# Reviewing minibinder variants against a YCII-related domain

A tryptophan sat on a strand of this binding site, among leucines and methionines and beside a helix rich in acidic residues. The site belonged to a YCII-related domain-containing protein from Actinomycetes, and the binder was a 64-residue, three-helix minibinder.

Target sequence: MAKYVLLKHYRGAPAGVNDVPMEQWSERDVADHLQYMEDFAERLRESGEFVDSLALSDRGTFVRYDGVGRPPLTDSAALDAKDLVAGWMIIDVADHDRALELAAELSAEPGKDGEPIHEWLELRPVLG

Starting binder: SIKTIEEEQKLMRDFKNAFKLELELNRKYGSLSGRDVFMKVIDMITEEFGISKGELRYHLRRYF

In silico complex, binder last:
């Protein structure tokens, strides 16, 4: 068994095929998308392949140590110039081929008009 | 309107919790489709936070 992280990005990944912003989807398209995501996670819980997932805000803060007795340095404006992760899911799977299968299945998540998004998801091996 | 980070965190938590709970209750006691359960939760959450459905959908694009 090996762990992998699936990453969605606000910025820094190639566009999918059906890349219409969700703000332009019908309410039913959004519902179908979210149901697909819950069904996907539930199947992985049943197989023991689901570890955890979280959505992340696009309002992050870079923080740097500034020395003994000094407050930390912070910067929120730098996020505009960098890759920006929107969420992650950790899976625990038999091998890399299984991780690729699951990533591809998630990439087929329905978007506008129920058509697969073909989202570029980043698959990163967990070290350890 | 402008939302604080704390309100953003609460919105996503409340939506996720409500959706999971309503799906479970519907499986046991109801007859709604999963799509209709989602639409019910949208109505509940938009009313709770006093926001439009469009604004809620903007936040839901990061659901994972």
């Amino acid at each position: 068994m090996a762990k992998y992280v699936l990453l969605k990005h606000y910025r820094g990944a190639p566009a999918g095929v059906n890349d219409v912003p969700m703000e332009q989807w019908s309410e039913r398209d959004v519902a179908d998308h979210l149901q697909y995501m819950e069904d996907f996670a539930e199947r992985l819980r049943e197989s023991g392949e689901f570890v955890d997932s979280l959505a992340l805000s696009d309002r992050g803060t870079f923080v740097r140590y500034d020395g003994v007795g000094r407050p930390p340095l912070t910067d929120s404006a730098a996020l505009d110039a960098k890759d920006l992760v929107a969420g992650w899911m950790i899976i625990d799977v038999a091998d890399h081929d299984r991780a690729l299968e699951l990533a591809a299945e998630l990439s087929a998540e329905p978007g506008k008009d129920g058509e697969p998004i073909h989202e570029w998801l980043e698959l990163r091996p967990v070290l350890g | 309107s402008i939302k604080t980070i704390e309100e953003e965190q609460k919105l996503m938590r409340d939506f996720k919790n409500a959706f999971k709970l309503e799906l479970e209750l519907n499986r046991k006691y109801g007859s709604l489709s999963g799509r209709d359960v989602f639409m019910k939760v949208i109505d509940m959450i938009t009313e709770e936070f006093g926001i439009s459905k469009g604004e809620l959908r903007y936040h839901l694009r990061r659901y994972f």

All structures and changes in binding described here were predicted by computation, and none was measured.

At the start, the binder's N-terminal end met target S57 and R59, its helices lay against the target helix running from E27 to E38, and its C-terminal loop reached the strands around target W88. Each variant was compared with its parent, the best design up to that point. Mutations always refer to the binder.

## 1. L60A

Binder L60, in helix 3, only grazed target M22, V30 and L34. In this model, L60A appeared to leave the binder no better or worse at binding, and the parent stayed. Alanine kept just a faint contact with target M22, suggesting that the leucine had added little to the interface.

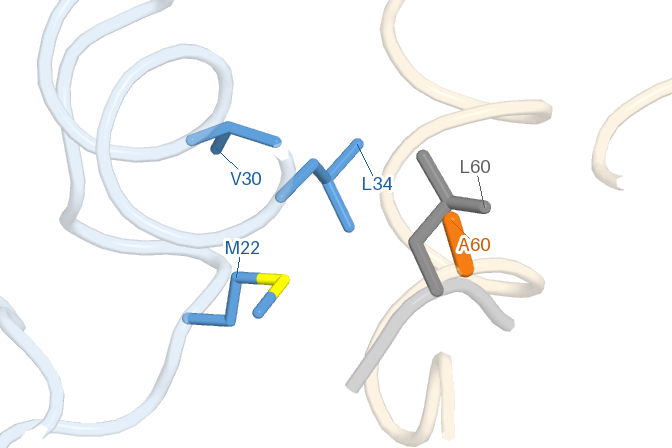
L60A near target M22, V30 and L34, with the old side chain gray, the new one orange and target residues blue. Only one of the repeated predictions is pictured each time, with dashes for its possible hydrogen bonds; a bond that most other predictions lack is treated as absent in the text.

## 2. R62S

Binder R62, in the C-terminal loop, lay against target Y10 and hydrogen-bonded to it. Of the parent and the R62S variant, the better predicted binder was the variant, by a wide margin, and it became the parent. Serine lost the hydrogen bond but fitted against target Y10 and A86, while binder helix 1 gained contacts with target A55, L34 and E38. A small side chain probably let the binder settle closer.

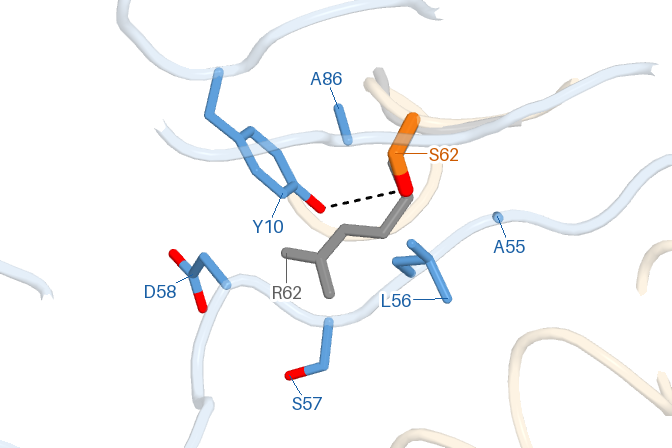
R62S with target Y10, A86 and the stretch from A55 to D58.

## 3. K3E+R27P

Binder K3 made a backbone hydrogen bond to target R59, and binder R27, in helix 1, formed a salt bridge with target D39. With K3E+R27P present, the binder's predicted grip held about steady, and neither mutation was kept. The backbone bond survived, as it needed no particular side chain. Proline gave up the salt bridge, a loss perhaps offset by new helix 2 contacts with target D32 and Q35.

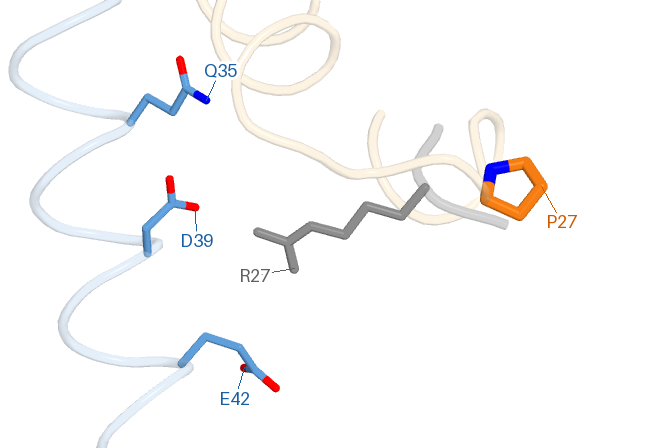
R27P with target Q35, D39 and E42.

## 4. I5P+F64W

Binder I5 rested on target R59, while the binder's terminal F64 occupied a pocket formed by target L6, K8, G87, W88, M89 and L106. The I5P+F64W substitutions reduced predicted affinity and were dropped. Proline nearly lost contact with target R59. Tryptophan traded target L6 and W88 for M37 and L121, possibly because its larger ring sat differently. Either mutation could have been responsible.

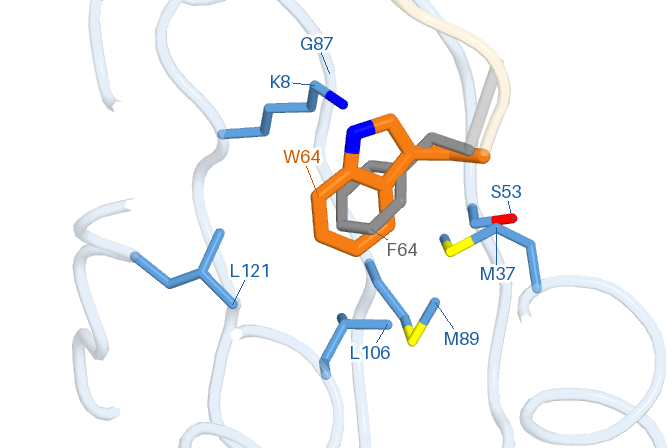
F64W among target K8, M37, G87, M89, L106 and L121.

## 5. E8Y+L23S

In helix 1, binder E8 hydrogen-bonded to target S57 and formed a salt bridge with target R59, and binder L23 leaned on target E38. I judged E8Y+L23S a heavy loser for predicted binding, and the parent stood. Tyrosine still touched target S57 but made neither polar interaction, and serine had no lasting contact. Losing the charge pair was a plausible cause, although neither mutation was tried alone.

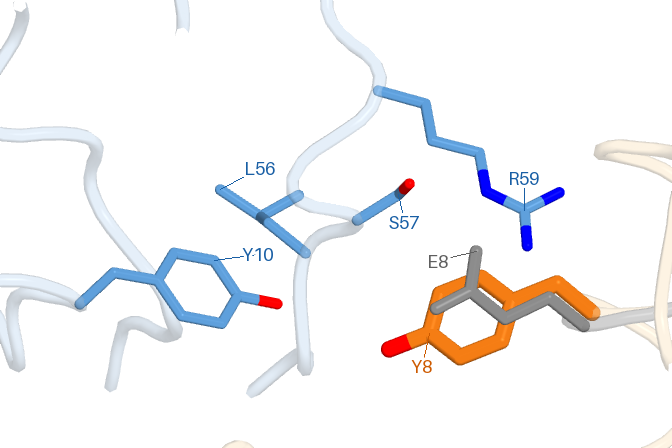
E8Y with target Y10, L56, S57 and R59.

## 6. I5W+F64Y

These mutations replaced binder I5, against target R59, and binder F64, in the pocket beside target W88. In the computational screen, I5W+F64Y was predicted to weaken binding greatly and was discarded. The variant could not be placed reliably on the target, so contacts offered no explanation. Burying a hydroxyl in a mostly nonpolar pocket may have been costly, as may the bulk at binder position 5.

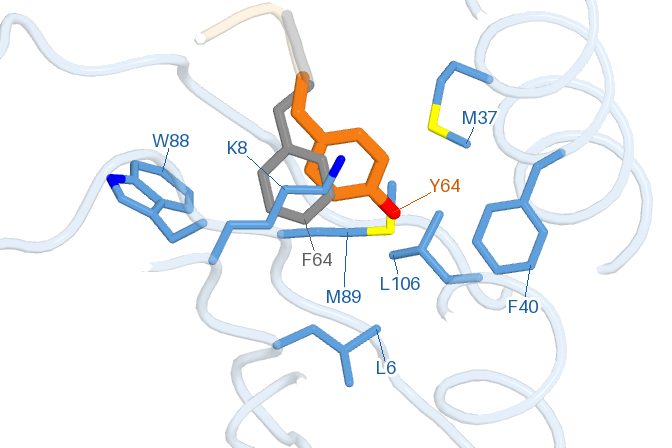
F64Y with target L6, K8, M37, F40, W88, M89 and L106.

## 7. R27P

This time binder R27, the salt-bridge partner of target D39, was changed alone. In the model, R27P appeared to leave binding much as it was, so arginine stayed. Proline made no stable target contact, while binder R35 and F38 gained packing along the target helix. The salt bridge seemed dispensable, as surface charge pairs competing with water often are.

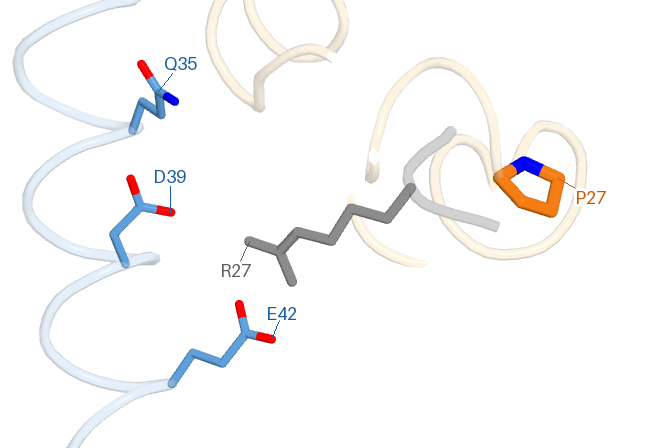
R27P near target Q35, D39 and E42.

## 8. F64L

The ring of binder F64 spanned the pocket, touching target L6, K8 and L106 as well as G87 to M89. Between the parent and the F64L variant, the parent was by far the better predicted binder and was retained. Leucine kept target G87 to M89 and added M37, but lost L6, K8 and L106. Hydrophobicity alone was apparently insufficient when the side chain was short and branched.

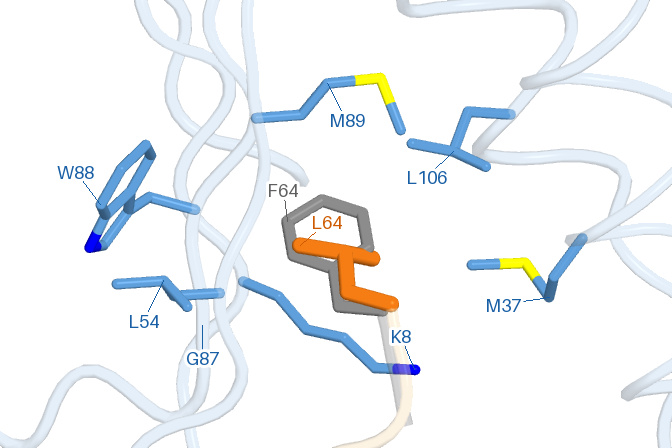
F64L among target K8, M37, G87, W88, M89 and L106.

## 9. F19N+F38I

Binder F19, in helix 1, touched target L34 and E38, and binder F38, in helix 2, covered target V30, A31 and L34. With F19N+F38I in place, the binder's modelled hold tightened, and both mutations were carried forward. Asparagine hydrogen-bonded to target E38, and isoleucine lay against target A31, L34 and Q35. A polar neighbor for the glutamate or a closer fit between helices might have helped, but the two effects were not separated.

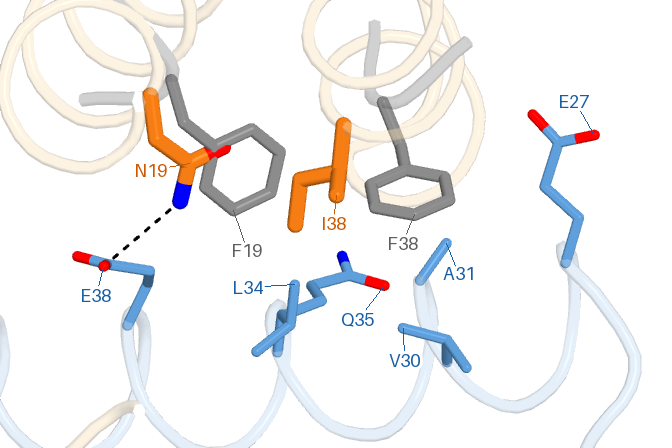
F19N+F38I with target V30, A31, L34, Q35 and E38.

## 10. Y63K

Binder Y63, in the C-terminal loop, lay across target L34, M37 and E38, hydrogen-bonding to that glutamate and, through the backbone, to target K8. The Y63K substitution reduced computed affinity and was not kept. Lysine retained only target L34, and binder F64 lost its backbone bond to target S53. Despite the nearby acid, a flexible cation seemed a poor replacement for a ring that helped seat the loop.

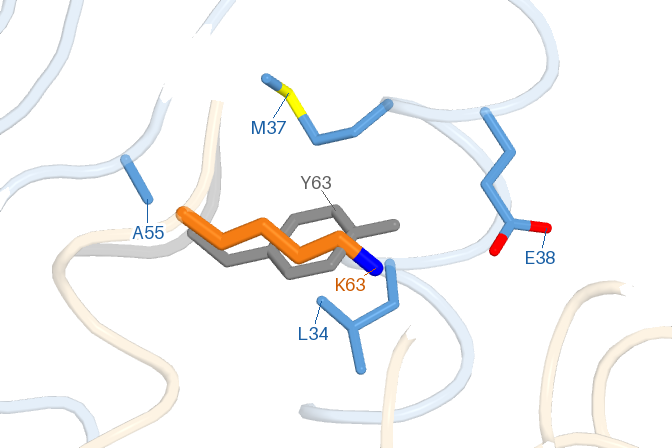
Y63K with target L34, M37, E38 and A55.

## 11. F64M

In this parent, binder F64 touched target L6, K8, M37, G87, W88, M89, L106 and L121. I rated F64M neutral for predicted binding, and phenylalanine remained. Methionine kept target K8 and G87 to M89, along with the backbone bond to target S53. Its longer, unbranched chain may have adapted to the pocket better than leucine, though the contacts explained little of the gap and the parents differed.

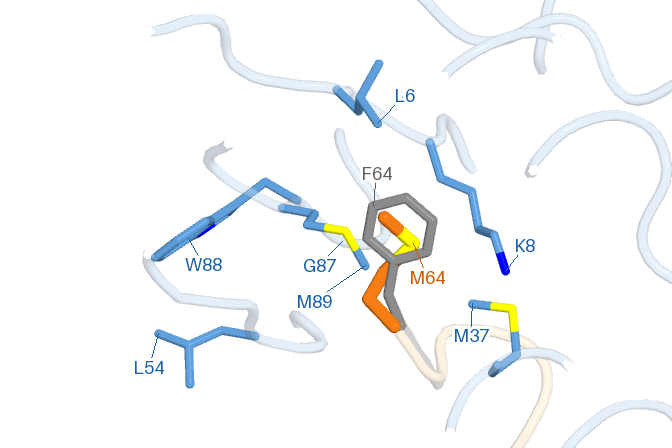
F64M among target L6, K8, M37, G87, W88 and M89.

## 12. S62E

Binder S62 was tucked against target Y10 and A86. The screen predicted that S62E would weaken binding, so serine stayed. Glutamate touched the same residues, but binder T4, M12 and R61 lost contacts with target R59, A55 and Y10, respectively. Since arginine had also fared worse than serine, the position probably disfavored long, charged side chains of either sign.

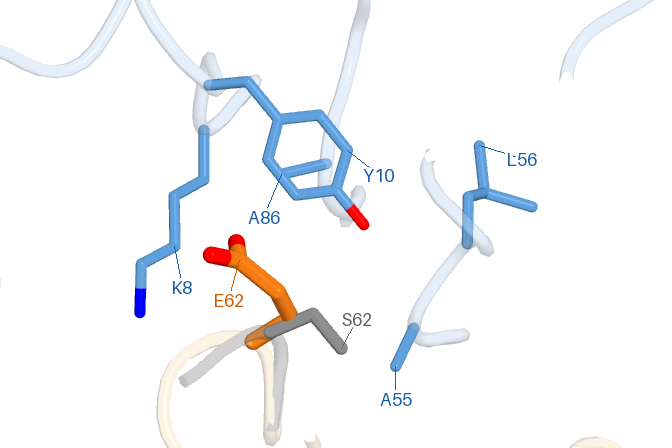
S62E with target K8, Y10, A55, L56 and A86.

## 13. G34H

Binder G34, in helix 2, just brushed target Q35. As modelled, G34H seemed to make the binder neither better nor worse, and it was not adopted. Histidine lay against target Q35 and E38 and hydrogen-bonded to target E38 and D39, while binder L23 lost its contact with that glutamate. The new bonds may only have repaid the cost of displacing water.

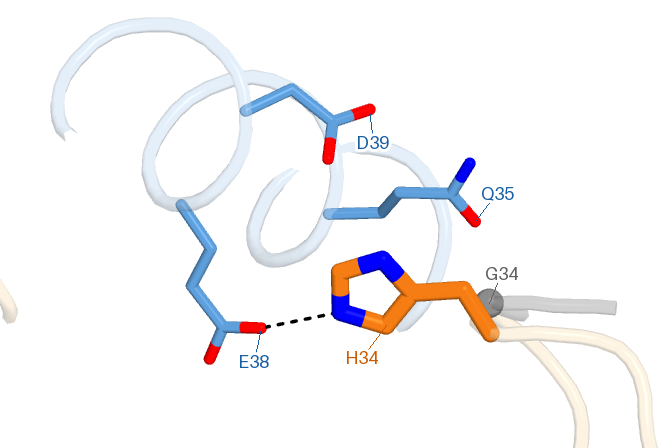
G34H with target Q35, E38 and D39.

## 14. R57F

Binder R57, in helix 3, touched target V30 and hydrogen-bonded to the backbone of target W25. Of the two designs, the R57F variant was predicted to bind better, and it became the parent. Phenylalanine gave up the hydrogen bond and spread across target E23, E27 and V30. Its flat ring likely covered the valine and the nonpolar stems of the glutamates, a useful surface even in an acidic patch.

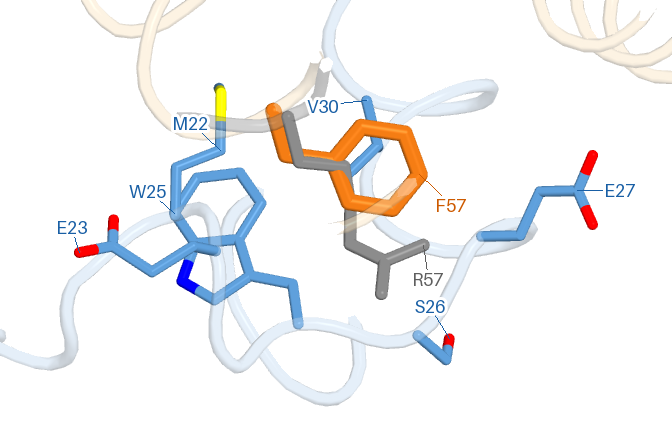
R57F with target E23, W25, E27 and V30.

## 15. M39I+I42H

In helix 2, binder M39 rested on target E27 and A31, and binder I42 also met target E27. Once M39I+I42H was present, the predicted hold loosened, and the parent was kept. Isoleucine preserved the methionine's partners, while histidine shifted to target V30. Binder M12 and F15 lost packing and binder F64 lost its backbone bond, suggesting a wider displacement that either mutation could have caused.

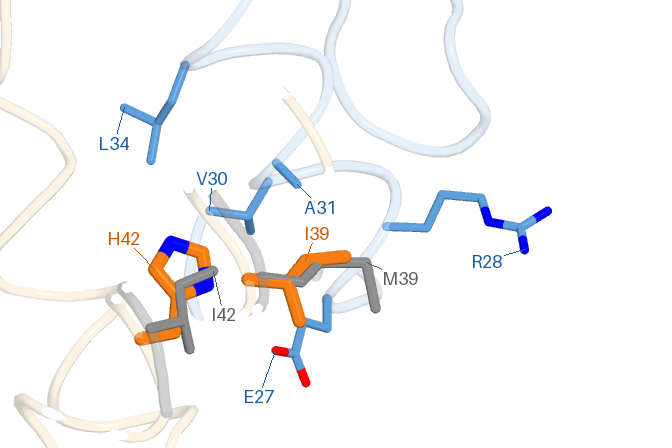
M39I+I42H with target E27, R28, V30, A31 and L34.

## 16. I42H+Y63F

Binder I42 touched target E27, while binder Y63 lay on target L34 and M37 and hydrogen-bonded to target K8 and E38. The I42H+Y63F substitutions sharply reduced predicted affinity and were set aside. No dependable bound arrangement emerged from which to read contacts. Removing the tyrosine hydroxyl would be expected to cost the bond to target E38, but I42H had also appeared in the previous variant and could have contributed.

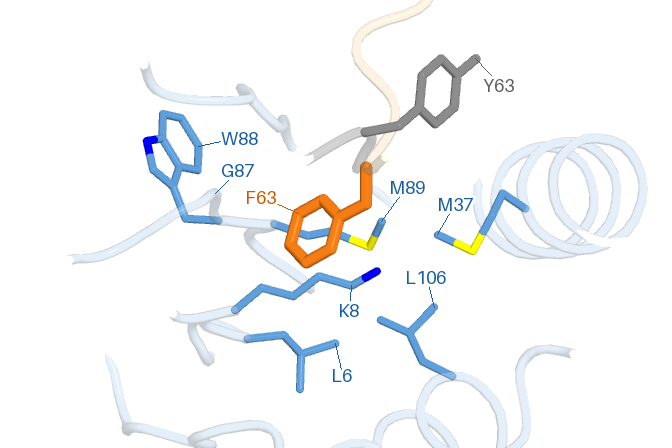
Y63F with target L6, K8, M37, G87, W88, M89 and L106.

## 17. F57L

Binder F57 covered target E23, E27 and V30. I counted F57L a loser for predicted binding, by a large margin, and phenylalanine stayed. Leucine reached only target V30, and binder Y63 lost its backbone bond to target K8. With both arginine and leucine ranked below phenylalanine, the broad aromatic face seemed to be what mattered.

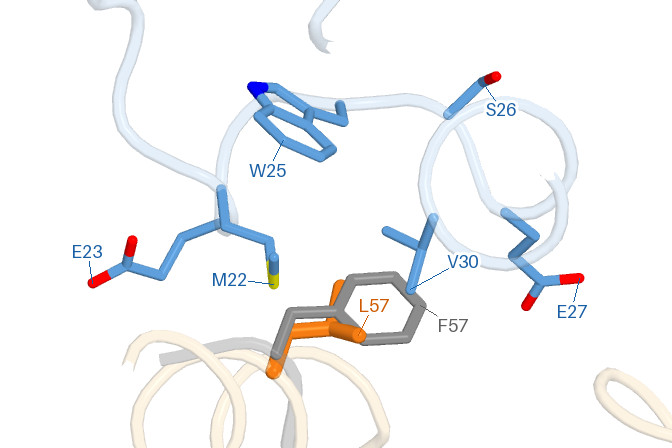
F57L near target E23, W25, E27 and V30.

## 18. N19L+L23F

In this parent, binder N19 had only slight contact with target E38, whereas binder L23 rested against it. Computationally, N19L+L23F was predicted to leave binding essentially unchanged, and neither mutation was retained. The new leucine settled on target E38, while phenylalanine merely skimmed target Q35 and E38. One contact may simply have replaced another.

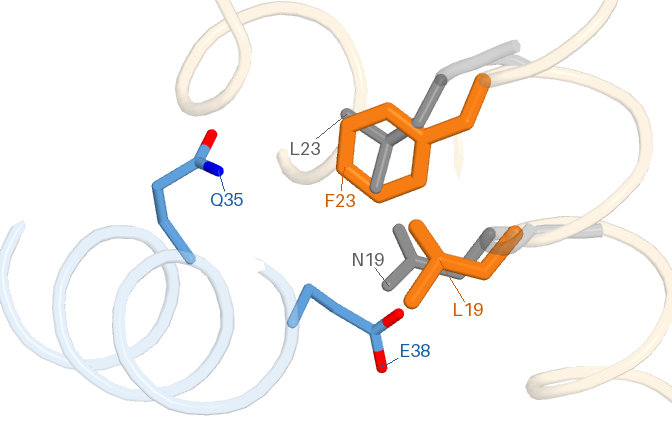
N19L+L23F with target Q35 and E38.

## 19. N19L

Binder N19, at the edge of contact with target E38, was mutated alone. In the model, N19L appeared to leave the binder about as good as its parent, which stayed. Leucine met target E38 and binder L60 met target M22, without evident benefit. A polar side chain at binder position 19 therefore seemed unnecessary in this background.

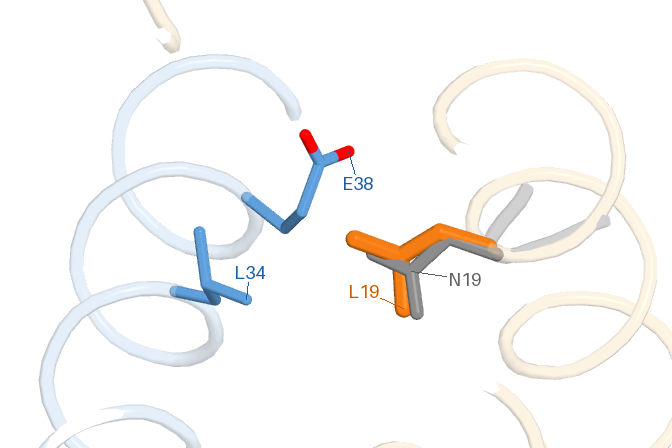
N19L with target L34 and E38.

## The resulting design and the target's preferences

The best design carried F19N+F38I+R57F+S62 in place of the starting arginine. It was predicted to bind far better than the start, with a confidently modelled interface.

Final binder: SIKTIEEEQKLMRDFKNANKLELELNRKYGSLSGRDVIMKVIDMITEEFGISKGELFYHLRSYF

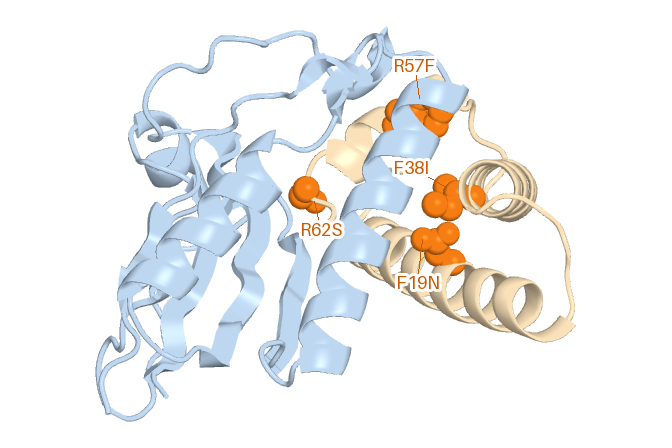
The final complex, with the target pale blue, the binder pale orange and side chains that differ from the start as orange spheres.

The predictions favored a closely seated C-terminal loop. That meant a small serine at binder position 62 against target Y10 and A86, tyrosine at 63 across target L34, M37 and E38, and phenylalanine at 64 in the pocket beside target W88, where methionine was also tolerated.

Along the target helix, they favored an aromatic face at binder position 57 over target E23, E27 and V30. Isoleucine at binder position 38 worked with either asparagine or leucine at 19. Evidence from paired mutations alone supported keeping binder I5 and E8 beside target R59, and binder M39 and I42 beside target E27. The changes tried at binder positions 3, 27, 34 and 60 mattered little.

The predictions argued against long, charged side chains at binder position 62, lysine at 63 and, especially, leucine in place of the ring at 57 or 64. Although the site was rich in acids, they favored side chains that fitted its shape over added charges or surface hydrogen bonds.